# Side-chain replacements in a minibinder against a bacterial PLAT domain

A lone tryptophan lies beside an open strand edge in the target, a PLAT domain-containing protein from an unclassified Streptomyces. The site continues across a surface rich in valine, alanine and glycine, with acidic residues around its rim.

Target sequence: MDEDAFVESGVTTVGEGTRNLSSLTKGKRYEAVVACVGTGAVNVTIGSTPARTQNCDGNAVTYRIQSAPADLTLIIKGSPGASGAVAWQINEEQGH

Starting minibinder, 88 residues: MEIRLEVGGVDIELEFSEDSVVLRFRRGNRRVVVDASPEEAAAILADLDEAGSLREFARRVYRRTLEEALADDPDEREALEGFFERLR

In silico complex, binder last:
Amino acid sequence: MDEDAFVESGVTTVGEGTRNLSSLTKGKRYEAVVACVGTGAVNVTIGSTPARTQNCDGNAVTYRIQSAPADLTLIIKGSPGASGAVAWQINEEQGH
Amino acid sequence: MEIRLEVGGVDIELEFSEDSVVLRFRRGNRRVVVDASPEEAAAILADLDEAGSLREFARRVYRRTLEEALADDPDEREALEGFFERLR
Repeated sequence: MDEDAFVESGVTTVGEGTRNLSSLTKGKRYEAVVACVGTGAVNVTIGSTPARTQNCDGNAVTYRIQSAPADLTLIIKGSPGASGAVAWQINEEQGH
Repeated sequence: MEIRLEVGGVDIELEFSEDSVVLRFRRGNRRVVVDASPEEAAAILADLDEAGSLREFARRVYRRTLEEALADDPDEREALEGFFERLR
């Protein structure tokens, strides 16, 4: 393992979206960092939390995962009319 | 169709569909998932060979893919640089 915090990442188009299942350590803290570029917005769902809308303007949003399930679902779906690319990364929370 | 291979300790799965390839890279508990065109797949695999870690590989792929999707907006480009800084 080359990095203590790095767990998983991916990149796809907004139109394709993603449904990713990550194997995490149950109860441990993680964060998901998501950035989208292009037009419109994406809806981001992490685990069982309500979906949150994030604009595709290049600004990264960090979603904290306070107590991870053993299997965490990350769903990113483009809003109607959205286009562009979206990238995401799941890290172990290192403090700061 | 799926193709599975291993390069330099990294397990690679290629899942082909009509006009796209999903590339999944794994080493230990670390994974990188890239959805690309068949033409892009070769360049992505070459990035893996040049990278010193799966994390560095992911950053190279993100930069290429996101920069190609930019709307030629300076504000969006500036924001994206902030994203790359956060991915340390």

All structures and outcomes here are computed rather than measured, with each replacement judged by its predicted interface.

In the starting model, the binder's fourth strand pairs with the backbone of target Val7, Ser9 and Val11. Its second and third helices cover the surface around target Val37 and Ala87, the latter next in sequence to the tryptophan, Trp88. Each variant is compared with the working design, the best one up to that point.

## Phe83Tyr

Phe83Tyr is computed to be unfavorable and is dropped. The phenylalanine, in the third helix, rests against target Val33, Ala35, Ala60 and Ala87. The variant cannot be placed reliably, but these nonpolar side chains would plausibly leave an added hydroxyl without a partner.

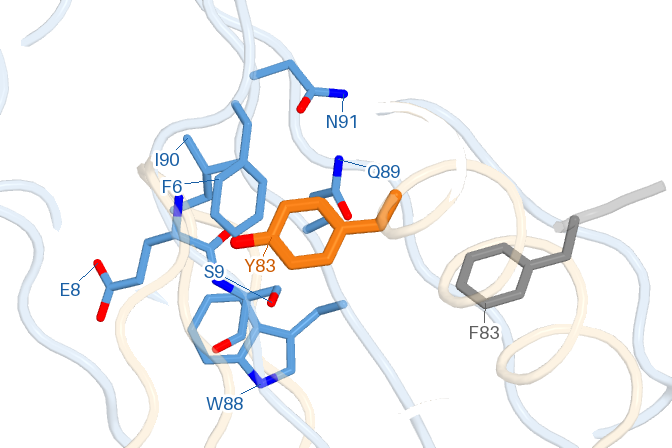
Phe83Tyr is laid onto the earlier pose, with the old side chain gray, the new one orange, and target residues including Trp88 and Gln89 blue. In every panel, a dashed line is a polar contact in that particular model; the text counts only contacts that most of the models share.

## Thr65Ser

Thr65Ser is predicted to be harmless but brings no gain, so threonine stays. This second-helix residue touches target Val11. Serine lacks its methyl group, but the variant's pose is too uncertain to show whether the contact survives.

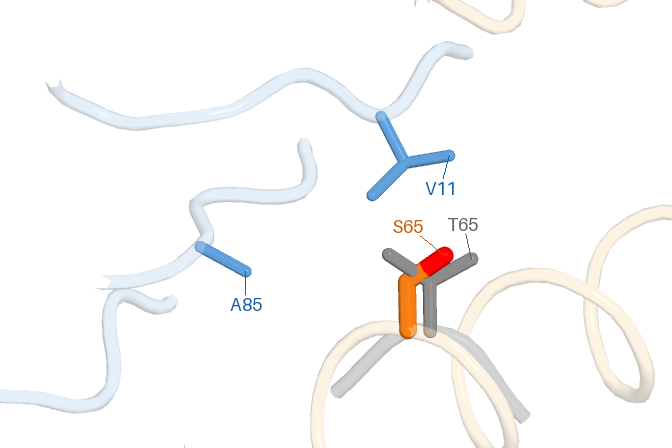
Thr65Ser is shown with target Val11 and Ala85.

## Arg86Glu

Arg86Glu comes out about level in the prediction and is not adopted. From the third helix, arginine hydrogen-bonds to target Thr62 and the backbone of Ala60, whereas glutamate only grazes target Val33 and Ala60. Those bonds seem to add little, perhaps because water can satisfy the same groups.

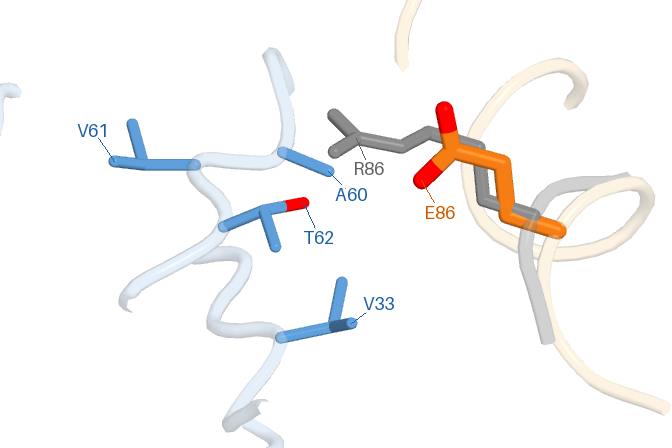
Arg86Glu is shown with target Val33, Ala60 and Thr62.

## Leu54Lys + Tyr62Arg

This pair comes out behind in the prediction and is discarded. In the second helix, Leu54 lies against target Phe6. Binder Tyr62 covers target Ser9, Gly10, Val11 and Ala87, hydrogen-bonding to Ser9 and the backbones of Gly10 and Trp88. Charges may suit these largely nonpolar contacts poorly, but the new pose is uncertain and neither replacement can be singled out.

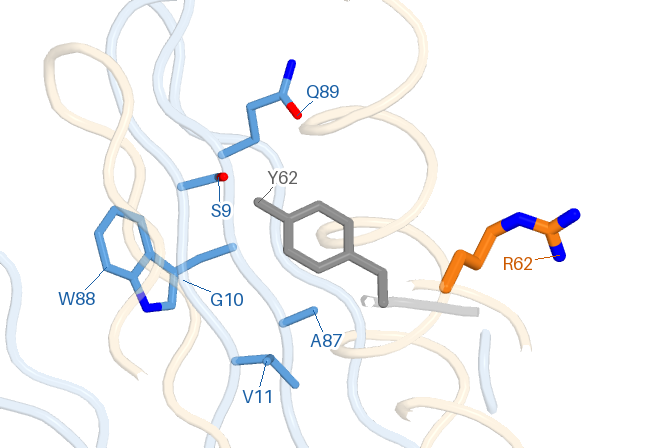
Tyr62Arg is laid onto the earlier pose, with target Ser9, Gly10, Val11 and Ala87.

## Arg55Lys + Glu76Ala

Together these are predicted to be harmful, and neither is kept. Arg55, in the second helix, meets target Glu3 and Phe6. Glu76, in the third, touches target Val37 and Asp57 and hydrogen-bonds to the Gly38 backbone. Both side chains become shorter, but without a dependable pose the cause stays open.

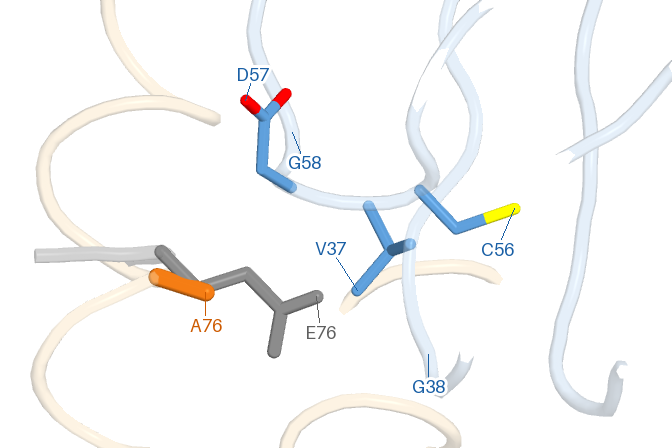
Glu76Ala is shown with target Val37, Gly38 and Asp57.

## Val33Ile

Val33Ile is computed to be favorable and enters the working design. This fourth-strand position keeps its backbone hydrogen bonds to target Ser9 and Val11, and its side chain now reaches target Glu8 and Trp88. Isoleucine retains the beta-branching that suits a strand, and its extra carbon probably improves the fit against the tryptophan.

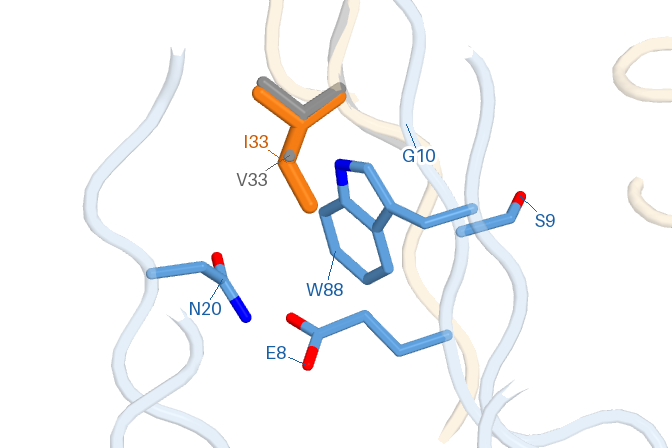
Val33Ile is shown with target Glu8, Ser9 and Trp88.

## Ile33Val + Ala79Lys

The combination falls far behind in the prediction and is dropped. It shortens the side chain that reaches target Glu8 and Trp88, and puts a long cation where Ala79, in the third helix, meets target Gly58 and Asn59. Undoing the previous gain probably contributes, but the pose is unreliable and lysine's share is unknown.

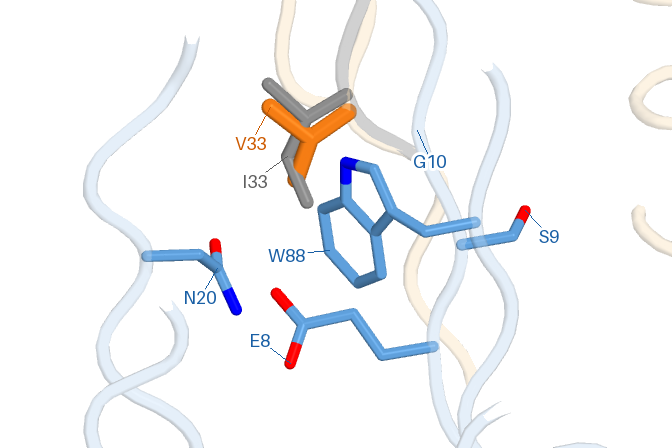
Ile33Val is shown with target Glu8, Ser9 and Trp88.

## Ala79Arg

Ala79Arg is computed to be roughly neutral, and alanine stays. Arginine keeps the contacts with target Gly58 and Asn59 and also reaches Asp57, hydrogen-bonding to its backbone. The cost of ordering a flexible side chain may offset these additions.

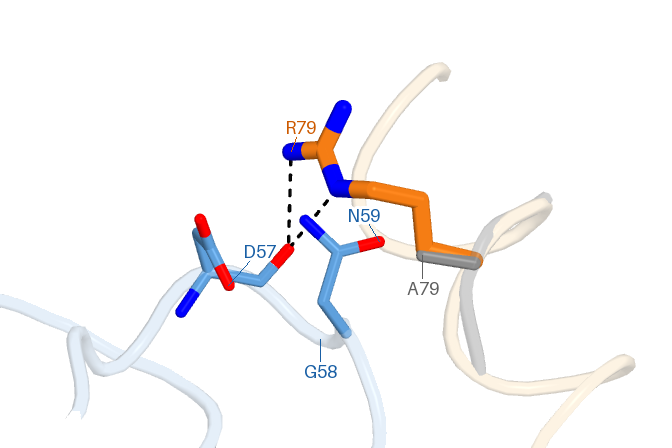
Ala79Arg is shown with target Asp57, Gly58 and Asn59.

## Asp35Asn + Leu70Ala

This pair is predicted to be helpful, and both are carried forward. In the fourth strand, Asn35 preserves the backbone pairing with target Val11 and the hydrogen bond to Thr12, while removing a negative charge near target Glu16. In the second helix, Ala70 still touches target Val37. Elsewhere, binder Arg86 gains contact with target Val33, and binder Ala69 eases away from target Gly84 and Ala85. Relief of charge repulsion is a reasonable explanation, though neither replacement is tested alone.

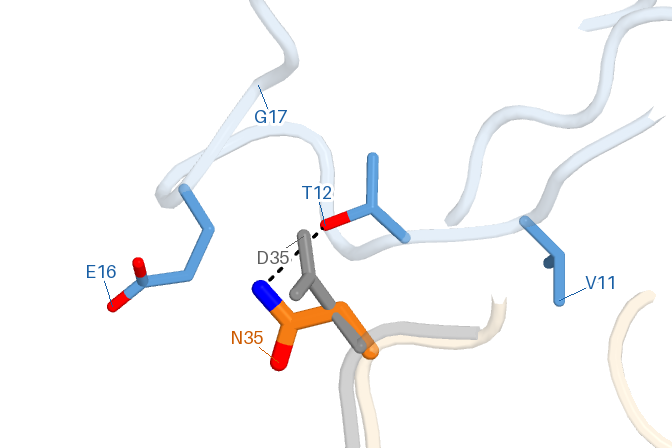
Asp35Asn is shown with target Val11, Thr12 and Glu16.

## Val32Leu + Leu54Lys

These replacements are computed to be strongly unfavorable and are set aside. Val32, in the fourth strand, lies against target Phe6, which binder Leu54 now only brushes. A change of shape and a new charge may disturb the surroundings of that ring, but the variant has no trustworthy pose to confirm it.

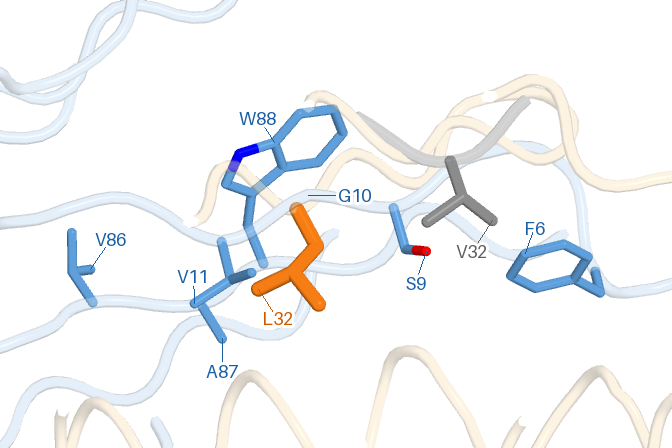
Val32Leu is laid onto the earlier pose, with target Phe6, Ser9 and Trp88.

## Ala69Ile + Ala70Phe

The prediction puts this variant far behind, so both second-helix alanines remain. Ala69 lightly touches target Val37 and Ala85, and Ala70 sits against that same valine. Two bulky side chains may hold the helix off the surface, although the resulting arrangement is uncertain.

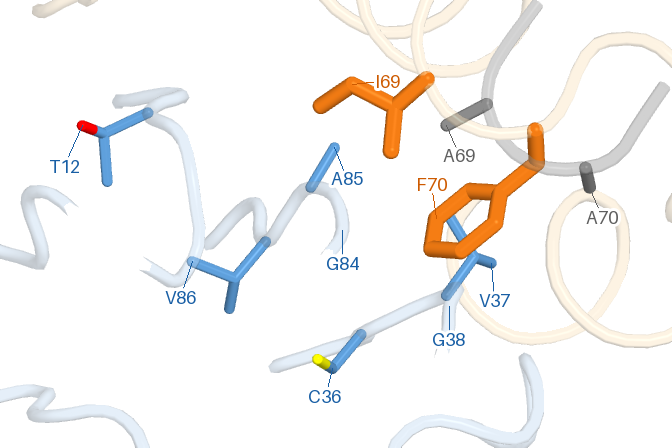
Ala69Ile + Ala70Phe is laid onto the earlier pose, with target Val37, Gly84 and Ala85.

## Ile33Leu

Ile33Leu is predicted to be harmful and is not kept. Leucine maintains the strand pairing and the contact with target Glu8 but loses Trp88. The two side chains are isomers, so the difference presumably lies in shape, with branching next to the backbone suiting this position better.

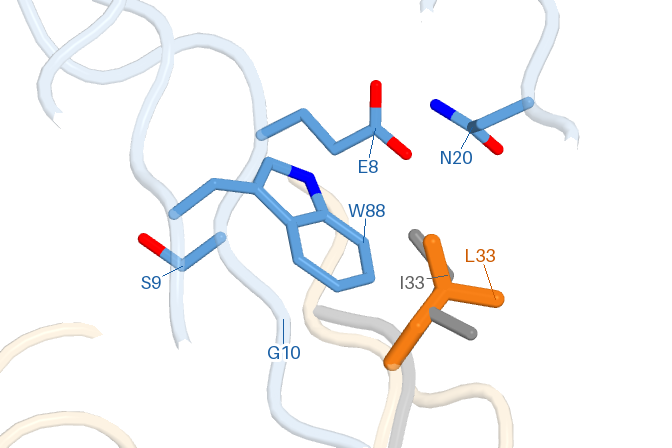
Ile33Leu is shown with target Glu8, Ser9 and Trp88.

## Glu76Leu

Glu76Leu is predicted to be harmless, with no clear advantage, and glutamate stays. Leucine still meets target Val37 and Asp57 but gives up the hydrogen bond to Gly38. Nearby, binder Ala69 takes over from Ala70 against target Val37. The charge and hydrogen bond appear dispensable when a side chain of similar size fills the space.

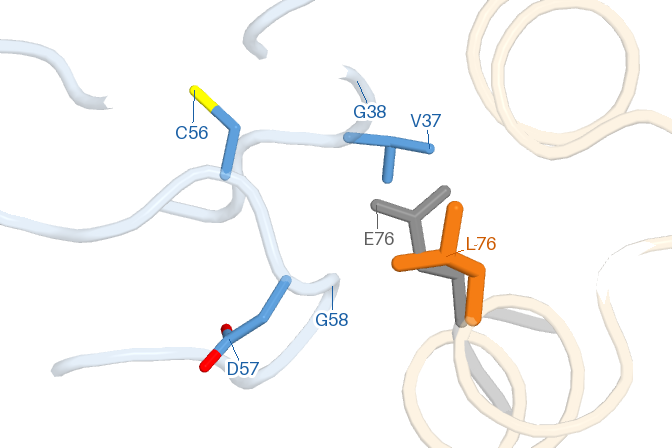
Glu76Leu is shown with target Val37, Gly38 and Asp57.

## Ile33Val

On its own, Ile33Val comes out behind in the prediction, and isoleucine is retained. Valine keeps the backbone pairing and here touches target Trp88, but loses Glu8. Of the three side chains tried, only isoleucine spans both, which may explain its advantage.

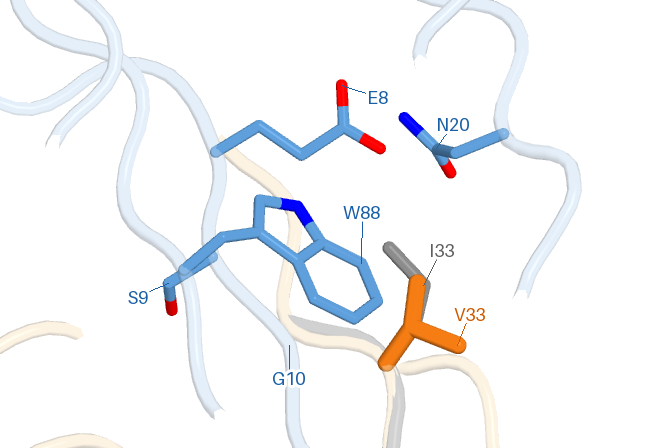
Ile33Val is shown with target Glu8, Asn20 and Trp88.

## Ser53Arg + Glu76Gln

This pair is predicted to be very harmful and is discarded. Ser53 lies in a binder loop with no persistent target contact, and Glu76 has already tolerated losing its charge beside target Val37 and Asp57. The variant cannot be placed with confidence, and the known contacts do not explain so large a loss.

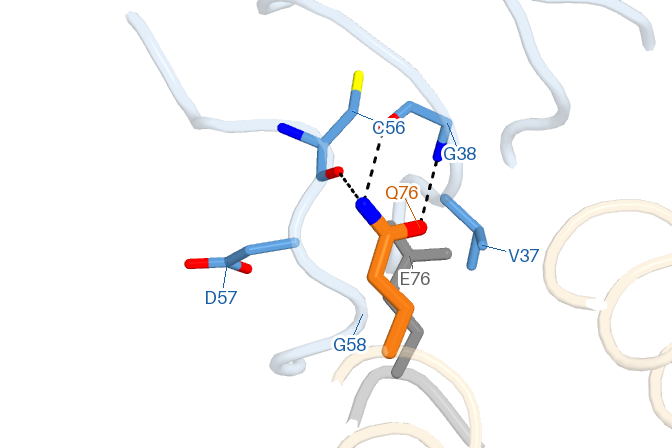
Glu76Gln is shown with target Val37, Gly38 and Asp57.

## Ala51Ser + Tyr62Ile

This variant comes out far ahead in the prediction and becomes the working design. Binder position 51, in a loop, makes no lasting target contact before or after. Ile62 gives up the tyrosine's hydrogen bonds and its contact with target Ser9, but still covers Gly10, Val11 and Ala87. A compact nonpolar side chain may seat the second helix better, although a contribution from the new serine cannot be excluded.

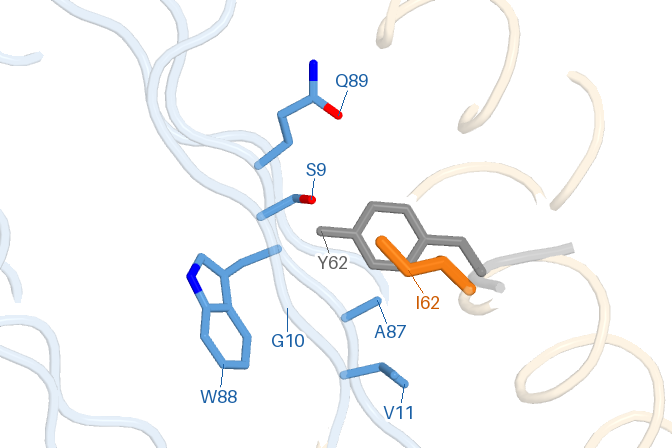
Tyr62Ile is shown with target Ser9, Gly10, Val11 and Ala87.

## Phe84Tyr

Phe84Tyr is computed to be favorable and is kept. Neither ring at this third-helix position consistently touches the target. Binder Leu80 gains contact with target Gly58, and binder Phe83 with target Val34. Meanwhile, binder Arg31 loses a hydrogen bond to target Asn20, and binder Leu66 leaves target Val37. The benefit is probably indirect, through a small adjustment of the helices.

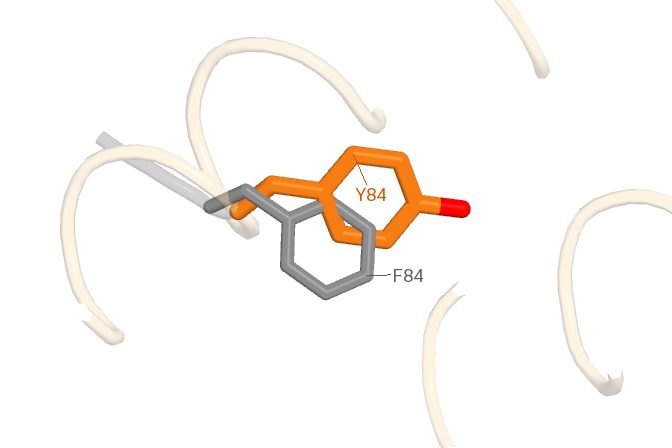
Phe84Tyr is shown with no target residue close enough to be drawn.

## Val32Trp

Val32Trp is computed to be strongly unfavorable and is dropped. Valine at this stage only skims target Phe6 and Ser9. Tryptophan presses against Ser9, and binder Arg86 gains a backbone hydrogen bond with target Asn91. However, binder Ile33 loses target Glu8 and Trp88, and binder Asn35 loses its hydrogen bond to target Thr12. The large ring appears to displace its neighbors along the strand.

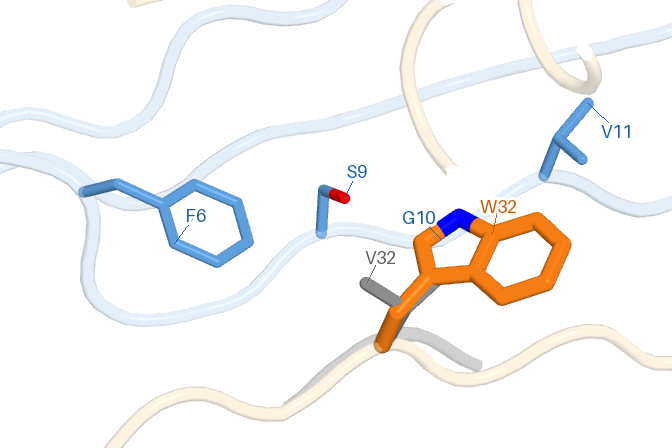
Val32Trp is shown with target Phe6, Ser9, Gly10 and Val11.

## The resulting design

The best design carries Val33Ile + Asp35Asn + Ala51Ser + Tyr62Ile + Leu70Ala + Phe84Tyr. It comes out far ahead of the start in the prediction, with a confidently modelled interface.

Final sequence: MEIRLEVGGVDIELEFSEDSVVLRFRRGNRRVIVNASPEEAAAILADLDESGSLREFARRVIRRTLEEAAADDPDEREALEGFYERLR

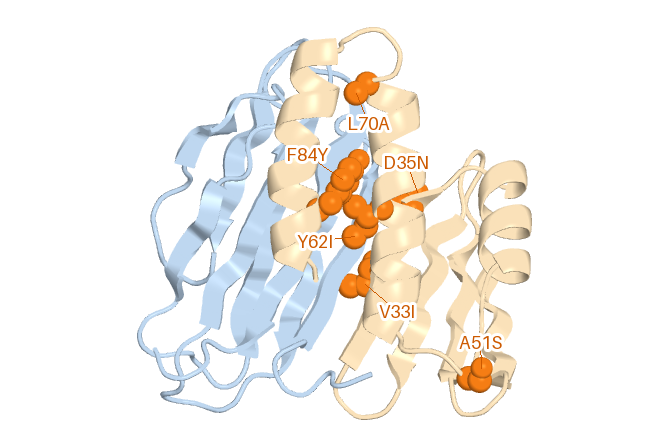
The final complex is shown with the target pale blue, the binder pale orange, and side chains that differ from the start as orange spheres.

## What this target wants from a binder

The predictions favor a binder strand paired with target Val7, Ser9 and Val11 through binder positions 31, 33 and 35. Isoleucine is preferred at 33, where it spans target Glu8 and Trp88. Neutral asparagine at 35 appears to suit the neighborhood of target Glu16. Binder Arg30 and Arg31 form modelled salt bridges with target Glu3 and Glu8, though neither is tested by replacement.

On the binder's helices, the favored design has compact nonpolar side chains, isoleucine at 62 and alanine at 70, each supported only as part of a pair. Phenylalanine is preferred at 83, against the target's valines and alanines, while tyrosine is preferred at 84, outside the interface. Positions 76, 79 and 86 each tolerate a single replacement that adds or removes hydrogen bonds.

The predictions disfavor a hydroxyl on the ring at binder position 83, valine or leucine at 33, and tryptophan at 32. Paired replacements with uncertain poses also argue against enlarging 69 and 70 together, or placing positive charges at both 54 and 62. Overall, they favor close nonpolar fit beside an undisturbed strand pairing over additional side-chain hydrogen bonds.